# Nanobody variants against a SnoaL-like protein

The target is a SnoaL-like domain-containing protein from Actinomycetes.

Target sequence: MTTRTPTVLDRYIGLADRAVHEEAALQELLALFAPGATVRIGPEPVRGREAVAAFYRAHFAALADSRHYWNTTVLEDGTLRAEWAAAARTADGGLMTVAGVEHARVDADGLIADLHNTFTRPPG

Starting nanobody, numbered sequentially along the chain: QLQLVESGGGLVQAGGSLRLSCTASGSALAMGWFRQGPGKEREFVAVIRADGITAYYVDSVKGRFTISRDNAKNTLYLQMNSLKSEDTAVYYCAAATLTWGSRLYWGKGTRVTVSS

Folding the sequences together gives this model.
Amino acid sequence: MTTRTPTVLDRYIGLADRAVHEEAALQELLALFAPGATVRIGPEPVRGREAVAAFYRAHFAALADSRHYWNTTVLEDGTLRAEWAAAARTADGGLMTVAGVEHARVDADGLIADLHNTFTRPPG
Amino acid sequence: QLQLVESGGGLVQAGGSLRLSCTASGSALAMGWFRQGPGKEREFVAVIRADGITAYYVDSVKGRFTISRDNAKNTLYLQMNSLKSEDTAVYYCAAATLTWGSRLYWGKGTRVTVSS
Repeated sequence: MTTRTPTVLDRYIGLADRAVHEEAALQELLALFAPGATVRIGPEPVRGREAVAAFYRAHFAALADSRHYWNTTVLEDGTLRAEWAAAARTADGGLMTVAGVEHARVDADGLIADLHNTFTRPPG
Repeated sequence: QLQLVESGGGLVQAGGSLRLSCTASGSALAMGWFRQGPGKEREFVAVIRADGITAYYVDSVKGRFTISRDNAKNTLYLQMNSLKSEDTAVYYCAAATLTWGSRLYWGKGTRVTVSS
């Protein structure tokens, strides 16, 4: 299967596994967010550049490795939707799987303004 | 709930050193330091993984600050050398116990004042 031009949501998910290991990939991932972006992966949202950065730095530092697979759809209103699944090794050596559906709203500059995840297989 | 208690802050002359500590009530997958200077938003300083080896720093502190952790004691450290007035801030310990949507746990902070 060949991939067409990826959406910003494809780029976001595609950077995740590298961001566990590479500061440059983490910086690329953070740059995909609008300055005022809201991110809700779990039960509490975070908002704004510094809170989003703190969240992802802690998230990737808590992992030793991961592998994501996903499919992306563009909805009629322009919202990006991805179903995703991952296997991961946590930083303490544990193993886990997790899956969910993410929706991303994109602003006029092409940046993620709102990212909302709903788990279909919760972590832990 | 994870409890985090910082200590080691104080007043220090520019060029001096301080060592901050943070004791956690349990284990964490990642621990780190953030700081909030006067009139500024909280910013990332450093983070270290559970392996006690893999660490990342904001560019402005590289070569001057060293993060470390003692997992047997659930304690995080920040050795701050060559301190500058711009390092003046409240330093917060932060920790993550789970991945994917885990909330960060925060300490109350410890104040560091660097005088010229």

Nothing here is measured: all structures and effects on binding are computed predictions.

## Tryptophan 100 to glycine

Problem: Binder Trp100 makes a backbone hydrogen bond to target His59 and contacts a broad patch including Leu63, Trp84 and Phe119. Which is predicted to bind more tightly, the glycine variant or the starting design?

Solution: The variant, by far, and it becomes the working design. Gly100 only grazes target Pro43 and Pro123, but binder Arg49, Ala96 and Leu98 gain contacts. Removing the bulky ring may let the loop settle better.

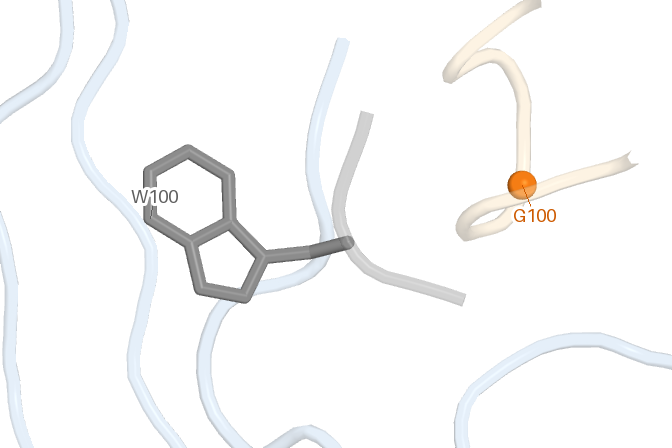
Tryptophan 100 (gray, overlaid on the new pose) to glycine (orange), with no target residue (blue in other close-ups) near enough to draw. Dashes in these pictures mark polar contacts in a single prediction; the text counts only contacts that most of the models share.

## Alanine 96 to leucine

Problem: Binder Ala96 rests against target Ala58. Suppose it becomes leucine: what happens to binding?

Solution: It is expected to weaken. Leu96 also reaches target His59, but binder Arg49 loses hydrogen bonds to the backbone of target Val20, Phe60 and Ala61. Extra bulk against the helix may shift the binder.

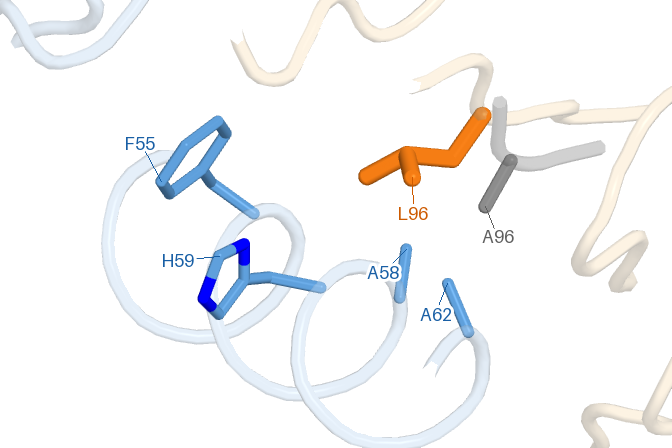
Alanine 96 to leucine, with target Phe55, Ala58, His59 and Ala62.

## Alanine 50 to tyrosine

Problem: Binder Ala50 touches target Asp92. Describe the change in predicted affinity with tyrosine here.

Solution: Predicted affinity falls. Tyr50 adds contact with target Ala91, while binder Arg49 loses hydrogen bonds to target Phe60 and Ala61. The ring may be too large to sit comfortably against this target loop.

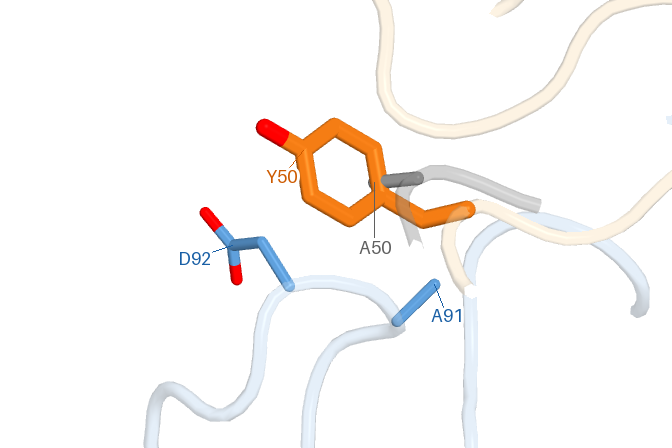
Alanine 50 to tyrosine, with target Ala91 and Asp92.

## Glycine 100 to histidine

Problem: Binder Gly100 lightly brushes target Pro43 and Pro123. Compare the histidine variant with the working design: which is predicted to bind more tightly?

Solution: The working design. His100 only skims target Pro43, and binder Arg49 loses its bond to target Phe60. As with tryptophan, the result suggests that this position benefits from glycine's small size or flexibility.

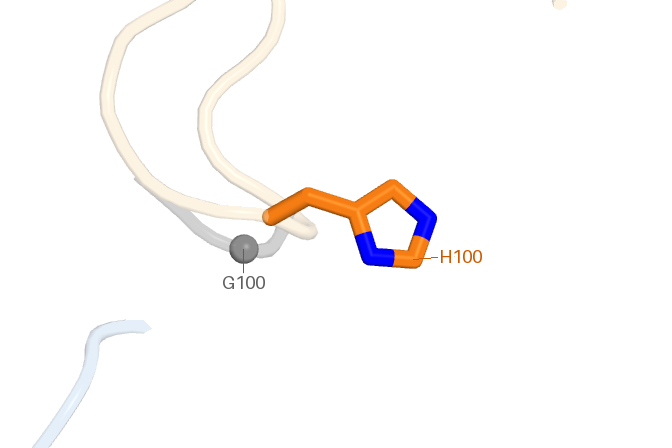
Glycine 100 to histidine, with no target residue near enough to draw.

## Aspartate 51 to tryptophan

Problem: Binder Asp51 makes only faint contact with target Ala91. What would tryptophan do to binding?

Solution: Modelled binding weakens. Trp51 lies against target Asp92, but binder Arg49 no longer bonds to target Phe60 and Ala61. A large hydrophobic ring probably gains little beside a charged loop residue.

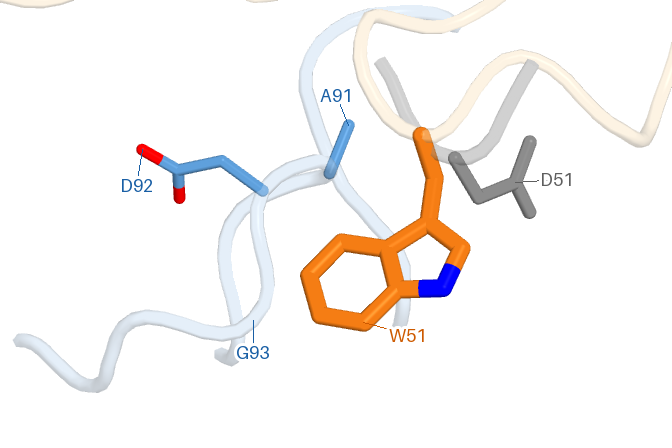
Aspartate 51 to tryptophan, with target Ala91, Asp92 and Gly93.

## Arginine 103 to valine

Problem: Binder Arg103 leans on target Pro43. How does predicted affinity respond to valine?

Solution: It falls sharply. Val103 still meets Pro43, though binder Arg49 loses its bonds to target Phe60 and Ala61. Losing the positive charge may matter, since Arg103 forms a salt bridge with target Glu44 in the starting design.

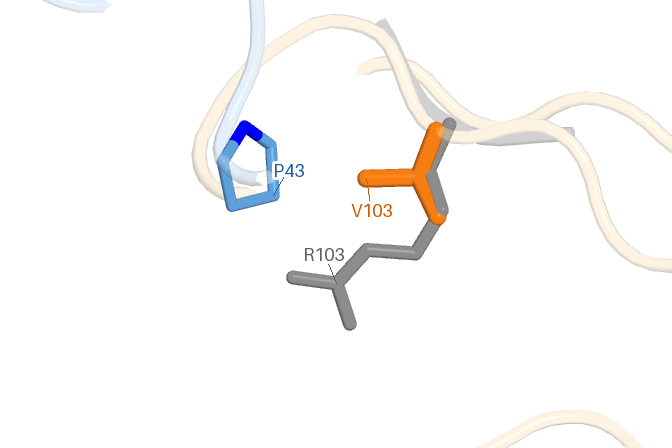
Arginine 103 to valine, with target Pro43.

## Alanine 30 to valine

Problem: Binder Ala30 sits against target Ala61. Is the valine variant or the working design expected to bind more tightly?

Solution: The working design. Val30 adds target Ala62, but binder Leu29 and Leu98 lose touch with target Thr90 and Met96, respectively. The branched side chain may push neighboring contacts apart.

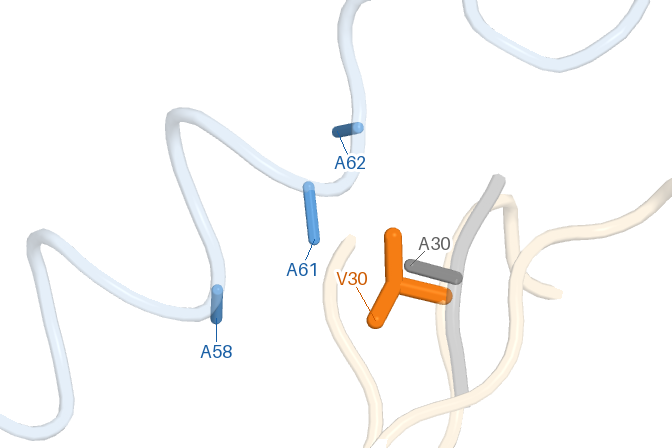
Alanine 30 to valine, with target Ala58, Ala61 and Ala62.

## Leucine 29 to arginine

Problem: Binder Leu29 nestles among target Ala62, Thr90 and Asp92. Suppose arginine replaces it: how does binding fare?

Solution: It is predicted to weaken greatly. The variant cannot be placed reliably on the target, so its contacts are unknown. A long, charged side chain plausibly fits poorly where leucine sits, despite the nearby aspartate.

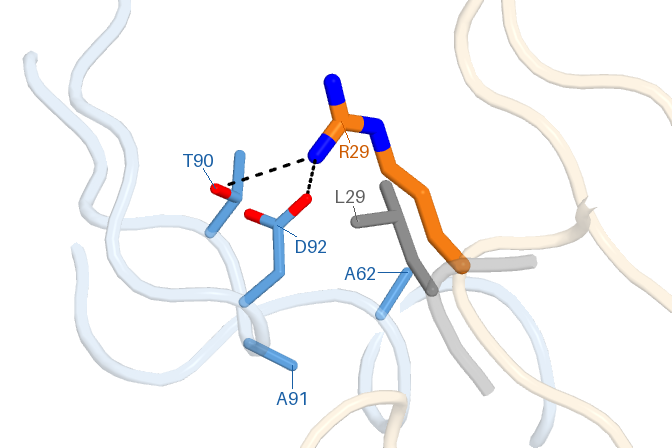
Leucine 29 to arginine, with target Ala62, Thr90, Ala91 and Asp92.

## Threonine 99 to valine

Problem: Binder Thr99 has no consistent contact with the target. Describe the effect of valine on predicted affinity.

Solution: It holds about steady, and threonine stays. Val99 just brushes target Pro123, and binder Ala50 picks up target Ala91. Exchanging a hydroxyl for a methyl probably matters little at the interface's edge.

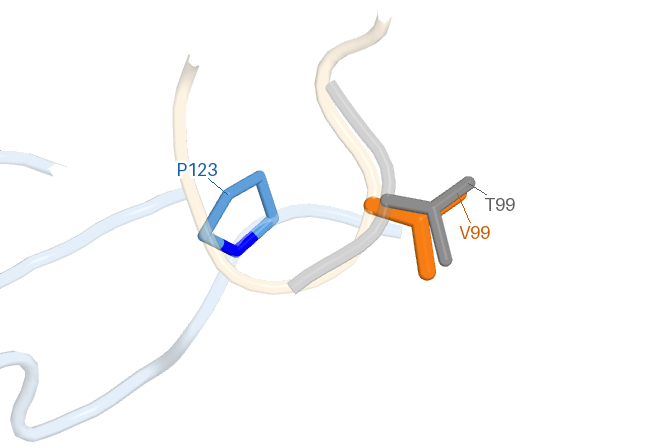
Threonine 99 to valine, with target Pro123.

## Serine 102 to tryptophan

Problem: Binder Ser102 touches target Phe55 and His59 and hydrogen-bonds to the latter. Which has the tighter modelled binding, the tryptophan variant or the working design?

Solution: The working design, by a wide margin. Trp102 extends to target Ala62 and Leu63 but loses the hydrogen bond, and binder Leu98 loses target Ala62. Added hydrophobic contact apparently cannot make up for a small polar group's fit.

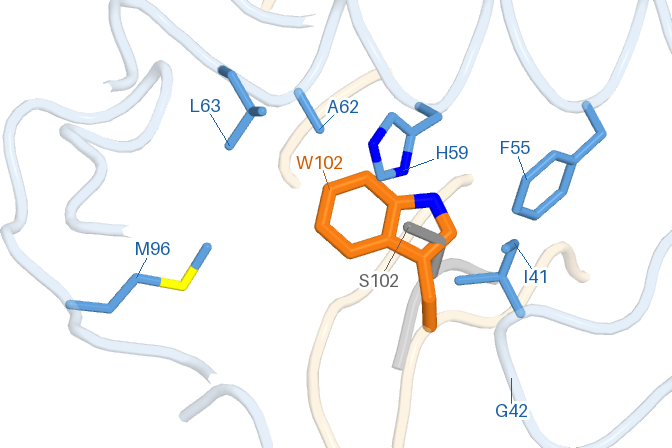
Serine 102 to tryptophan, with target residues including Phe55, His59, Ala62 and Leu63.

## Leucine 29 to isoleucine

Problem: Binder Leu29 contacts target Ala62, Thr90 and Asp92. What would its isomer, isoleucine, do to binding?

Solution: Predicted binding becomes much weaker. Ile29 keeps target Ala62 but trades Thr90 and Asp92 for Ala91. Hydrophobicity alone seems insufficient, and the position of the branch probably matters.

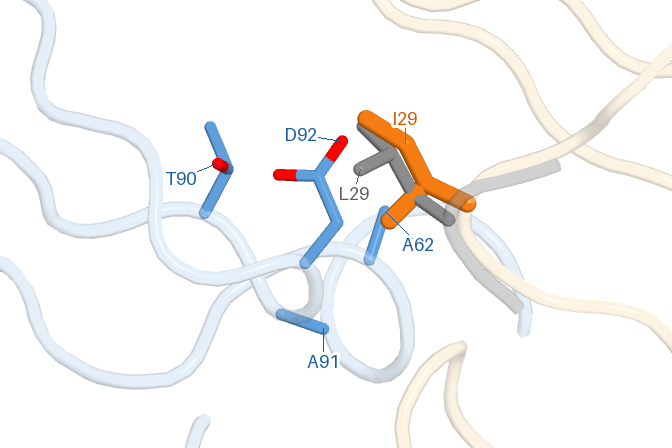
Leucine 29 to isoleucine, with target Ala62, Thr90, Ala91 and Asp92.

## Arginine 49 to lysine

Problem: Binder Arg49 hydrogen-bonds to the backbone of target Val20, Phe60, Ala61 and Leu63 and touches Ala91. How does lysine change predicted affinity?

Solution: It rises, and Lys49 joins the working design. Lysine keeps the bonds to target Val20 and Leu63 and lies against Ala61 and Ala91, while binder Ala50 also gains Ala91. Its compact charged tip may fit the backbone carbonyls better. The bonds to Phe60 and Ala61 thus look dispensable, so their loss alone may not explain earlier setbacks.

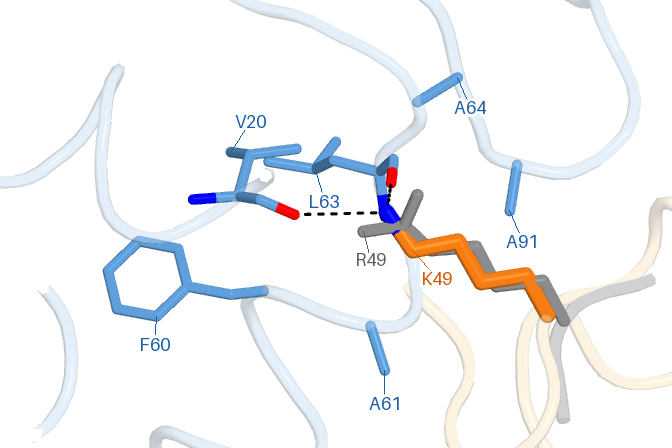
Arginine 49 to lysine, with target Val20, Phe60, Ala61, Leu63, Ala64 and Ala91.

## Alanine 50 to proline

Problem: Binder Ala50 now meets target Ala91 and Asp92. Compare the proline variant with the working design: which is predicted to bind more tightly?

Solution: The working design, by far. Pro50 keeps both contacts, but binder Lys49 loses target Ala91 and binder Arg42 loses its packing against target Glu50. Proline's rigid backbone may distort the binder loop.

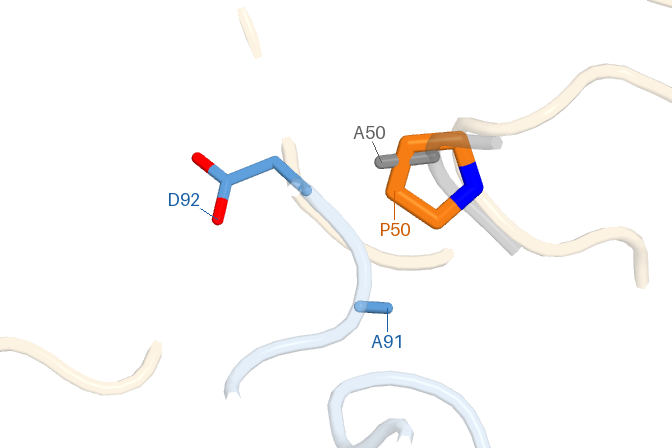
Alanine 50 to proline, with target Ala91 and Asp92.

## Serine 102 to arginine

Problem: Binder Ser102 contacts target Phe55 and hydrogen-bonds to His59. Suppose it becomes arginine: what happens to binding?

Solution: It is expected to weaken greatly. Arg102 still bonds to target His59 and reaches Phe119, but leaves Phe55, and binder Leu98 loses target Ala62 and Leu63. With the hydrogen bond intact, excess size is a likely cause.

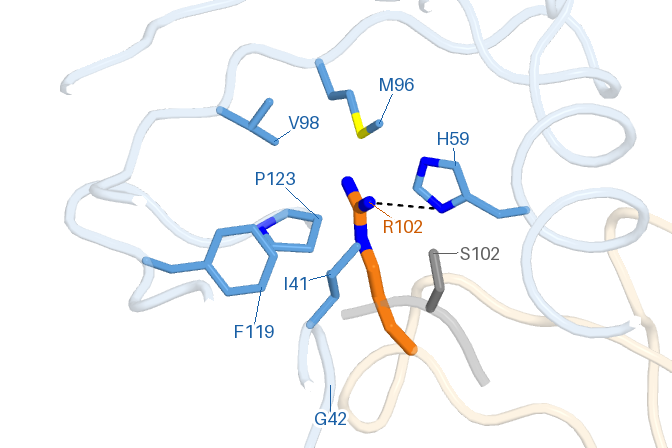
Serine 102 to arginine, with target residues including His59 and Phe119.

## Glycine 101 to tyrosine

Problem: Binder Gly101 skims target Gly42, Pro43, Phe119 and Pro123. Describe the change in predicted affinity with tyrosine.

Solution: It falls. Tyr101 engages target His59, Met96, Val98, Phe119 and Pro123, but binder Leu98 loses target Ala62 and Leu63, and binder Ser102 loses target Phe55. The ring covers part of the patch that binder Trp100 occupies in the starting design, and may similarly displace its neighbors.

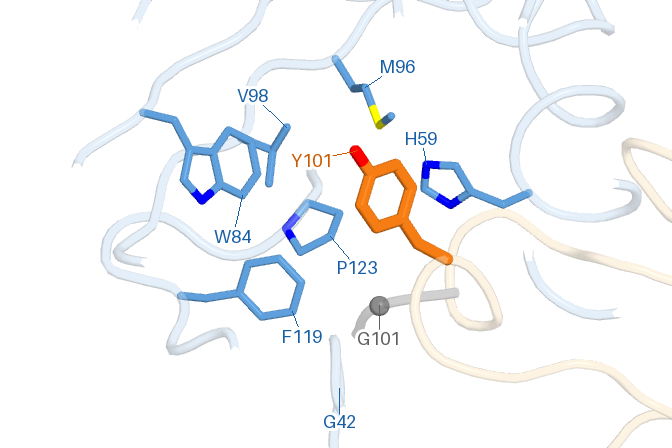
Glycine 101 to tyrosine, with target residues including His59, Met96, Val98, Phe119 and Pro123.

## Serine 102 to threonine

Problem: Binder Ser102 sits by target Phe55 and bonds to His59. Is the threonine variant or the working design predicted to bind more tightly?

Solution: The variant, so this mutation is carried forward. Thr102 has the same partners and hydrogen bond, so the contacts do not explain the gain. Its extra methyl may fill a little space or steady the hydroxyl.

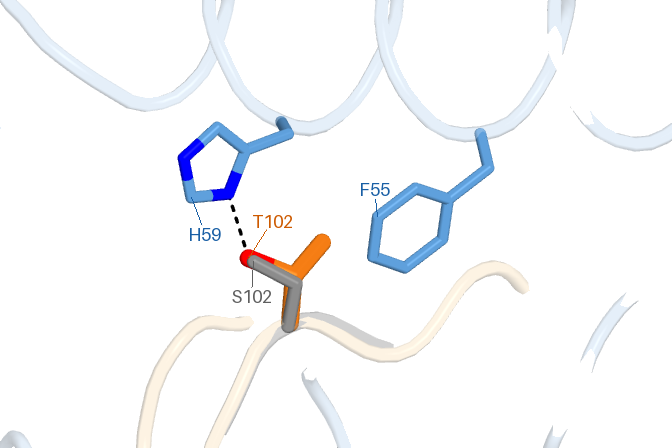
Serine 102 to threonine, with target Phe55 and His59.

## Tyrosine 56 to phenylalanine

Problem: Binder Tyr56 grazes target Val20 and His21. What would phenylalanine do to binding?

Solution: Little change is predicted, and tyrosine stays. Phe56 settles against target His21 without evident benefit, suggesting that the hydroxyl matters little at this peripheral position.

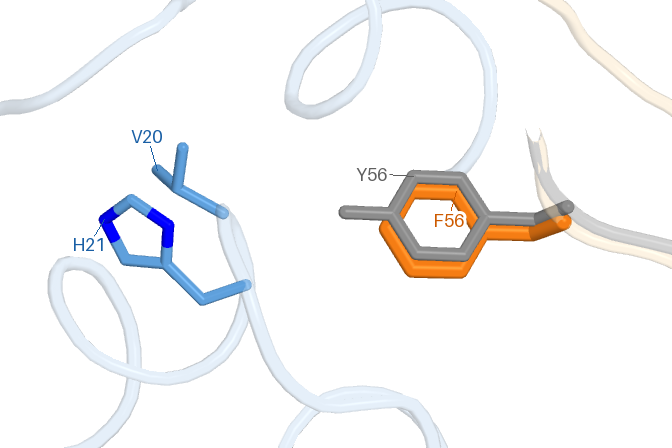
Tyrosine 56 to phenylalanine, with target Val20 and His21.

## Leucine 98 to valine

Problem: Binder Leu98 rests on target Ala62 and Leu63. How does valine affect predicted affinity?

Solution: It stays about level, and leucine is retained. The valine contacts target Met96 instead, so one hydrophobic contact may compensate for another.

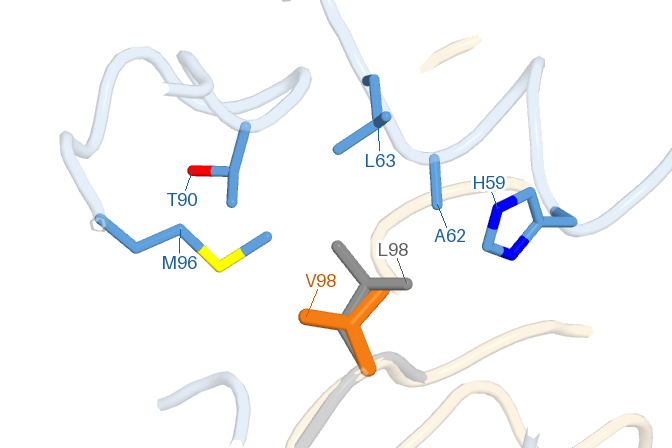
Leucine 98 to valine, with target His59, Ala62, Leu63, Thr90 and Met96.

## Arginine 103 to lysine

Problem: Binder Arg103 touches target Pro43 and now forms a salt bridge with Glu44. Which is predicted to bind more tightly, the lysine variant or the working design?

Solution: Neither; they look equivalent, and arginine stays. Lys103 preserves both interactions, while binder Glu41 and Leu98 gain contacts with target Glu50 and Met96, respectively. Set beside the valine result, this suggests that positive charge is what counts.

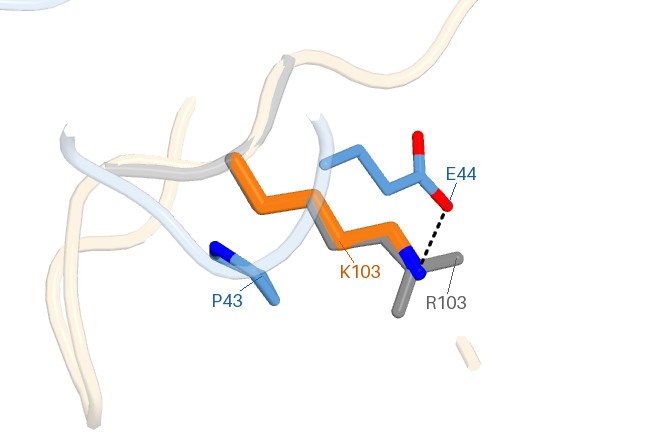
Arginine 103 to lysine, with target Pro43 and Glu44.

## The final design and what the target favors

The best design combines tryptophan 100 to glycine, arginine 49 to lysine and serine 102 to threonine. It is predicted to bind far better than the start, with a confidently modelled interface.

Final sequence: QLQLVESGGGLVQAGGSLRLSCTASGSALAMGWFRQGPGKEREFVAVIKADGITAYYVDSVKGRFTISRDNAKNTLYLQMNSLKSEDTAVYYCAAATLTGGTRLYWGKGTRVTVSS

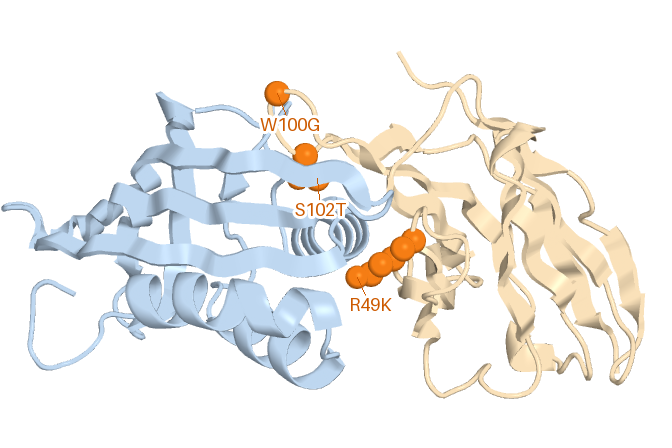
The final complex, with the target pale blue, the binder pale orange and the mutated side chains as orange spheres.

The predictions favor a close fit along the target helix from Ala54 to Ala62. Small binder residues Ala30 and Ala96 sit against it, supported by Phe34, Phe44, Val47, Leu104 and Trp106, whose replacements are untested. Against the target's Thr90 to Asp92 stretch, leucine is preferred at binder position 29, alanine at 50 and aspartate at 51.

For polar contacts, the predictions favor binder Lys49 toward the target backbone, a small hydroxyl-bearing side chain at 102 (preferably threonine) toward target His59, and a positive charge at 103 toward target Glu44. Binder Arg42 adds a salt bridge to target Glu50. Glycine does best at binder positions 100 and 101, while 56, 98 and 99 tolerate conservative mutations.

They disfavor isoleucine or arginine at binder position 29, proline at 50, valine at 103, and bulky side chains at 30, 50, 51, 96 and 100 to 102. On this surface, a larger residue often gains contacts of its own while costing its neighbors theirs.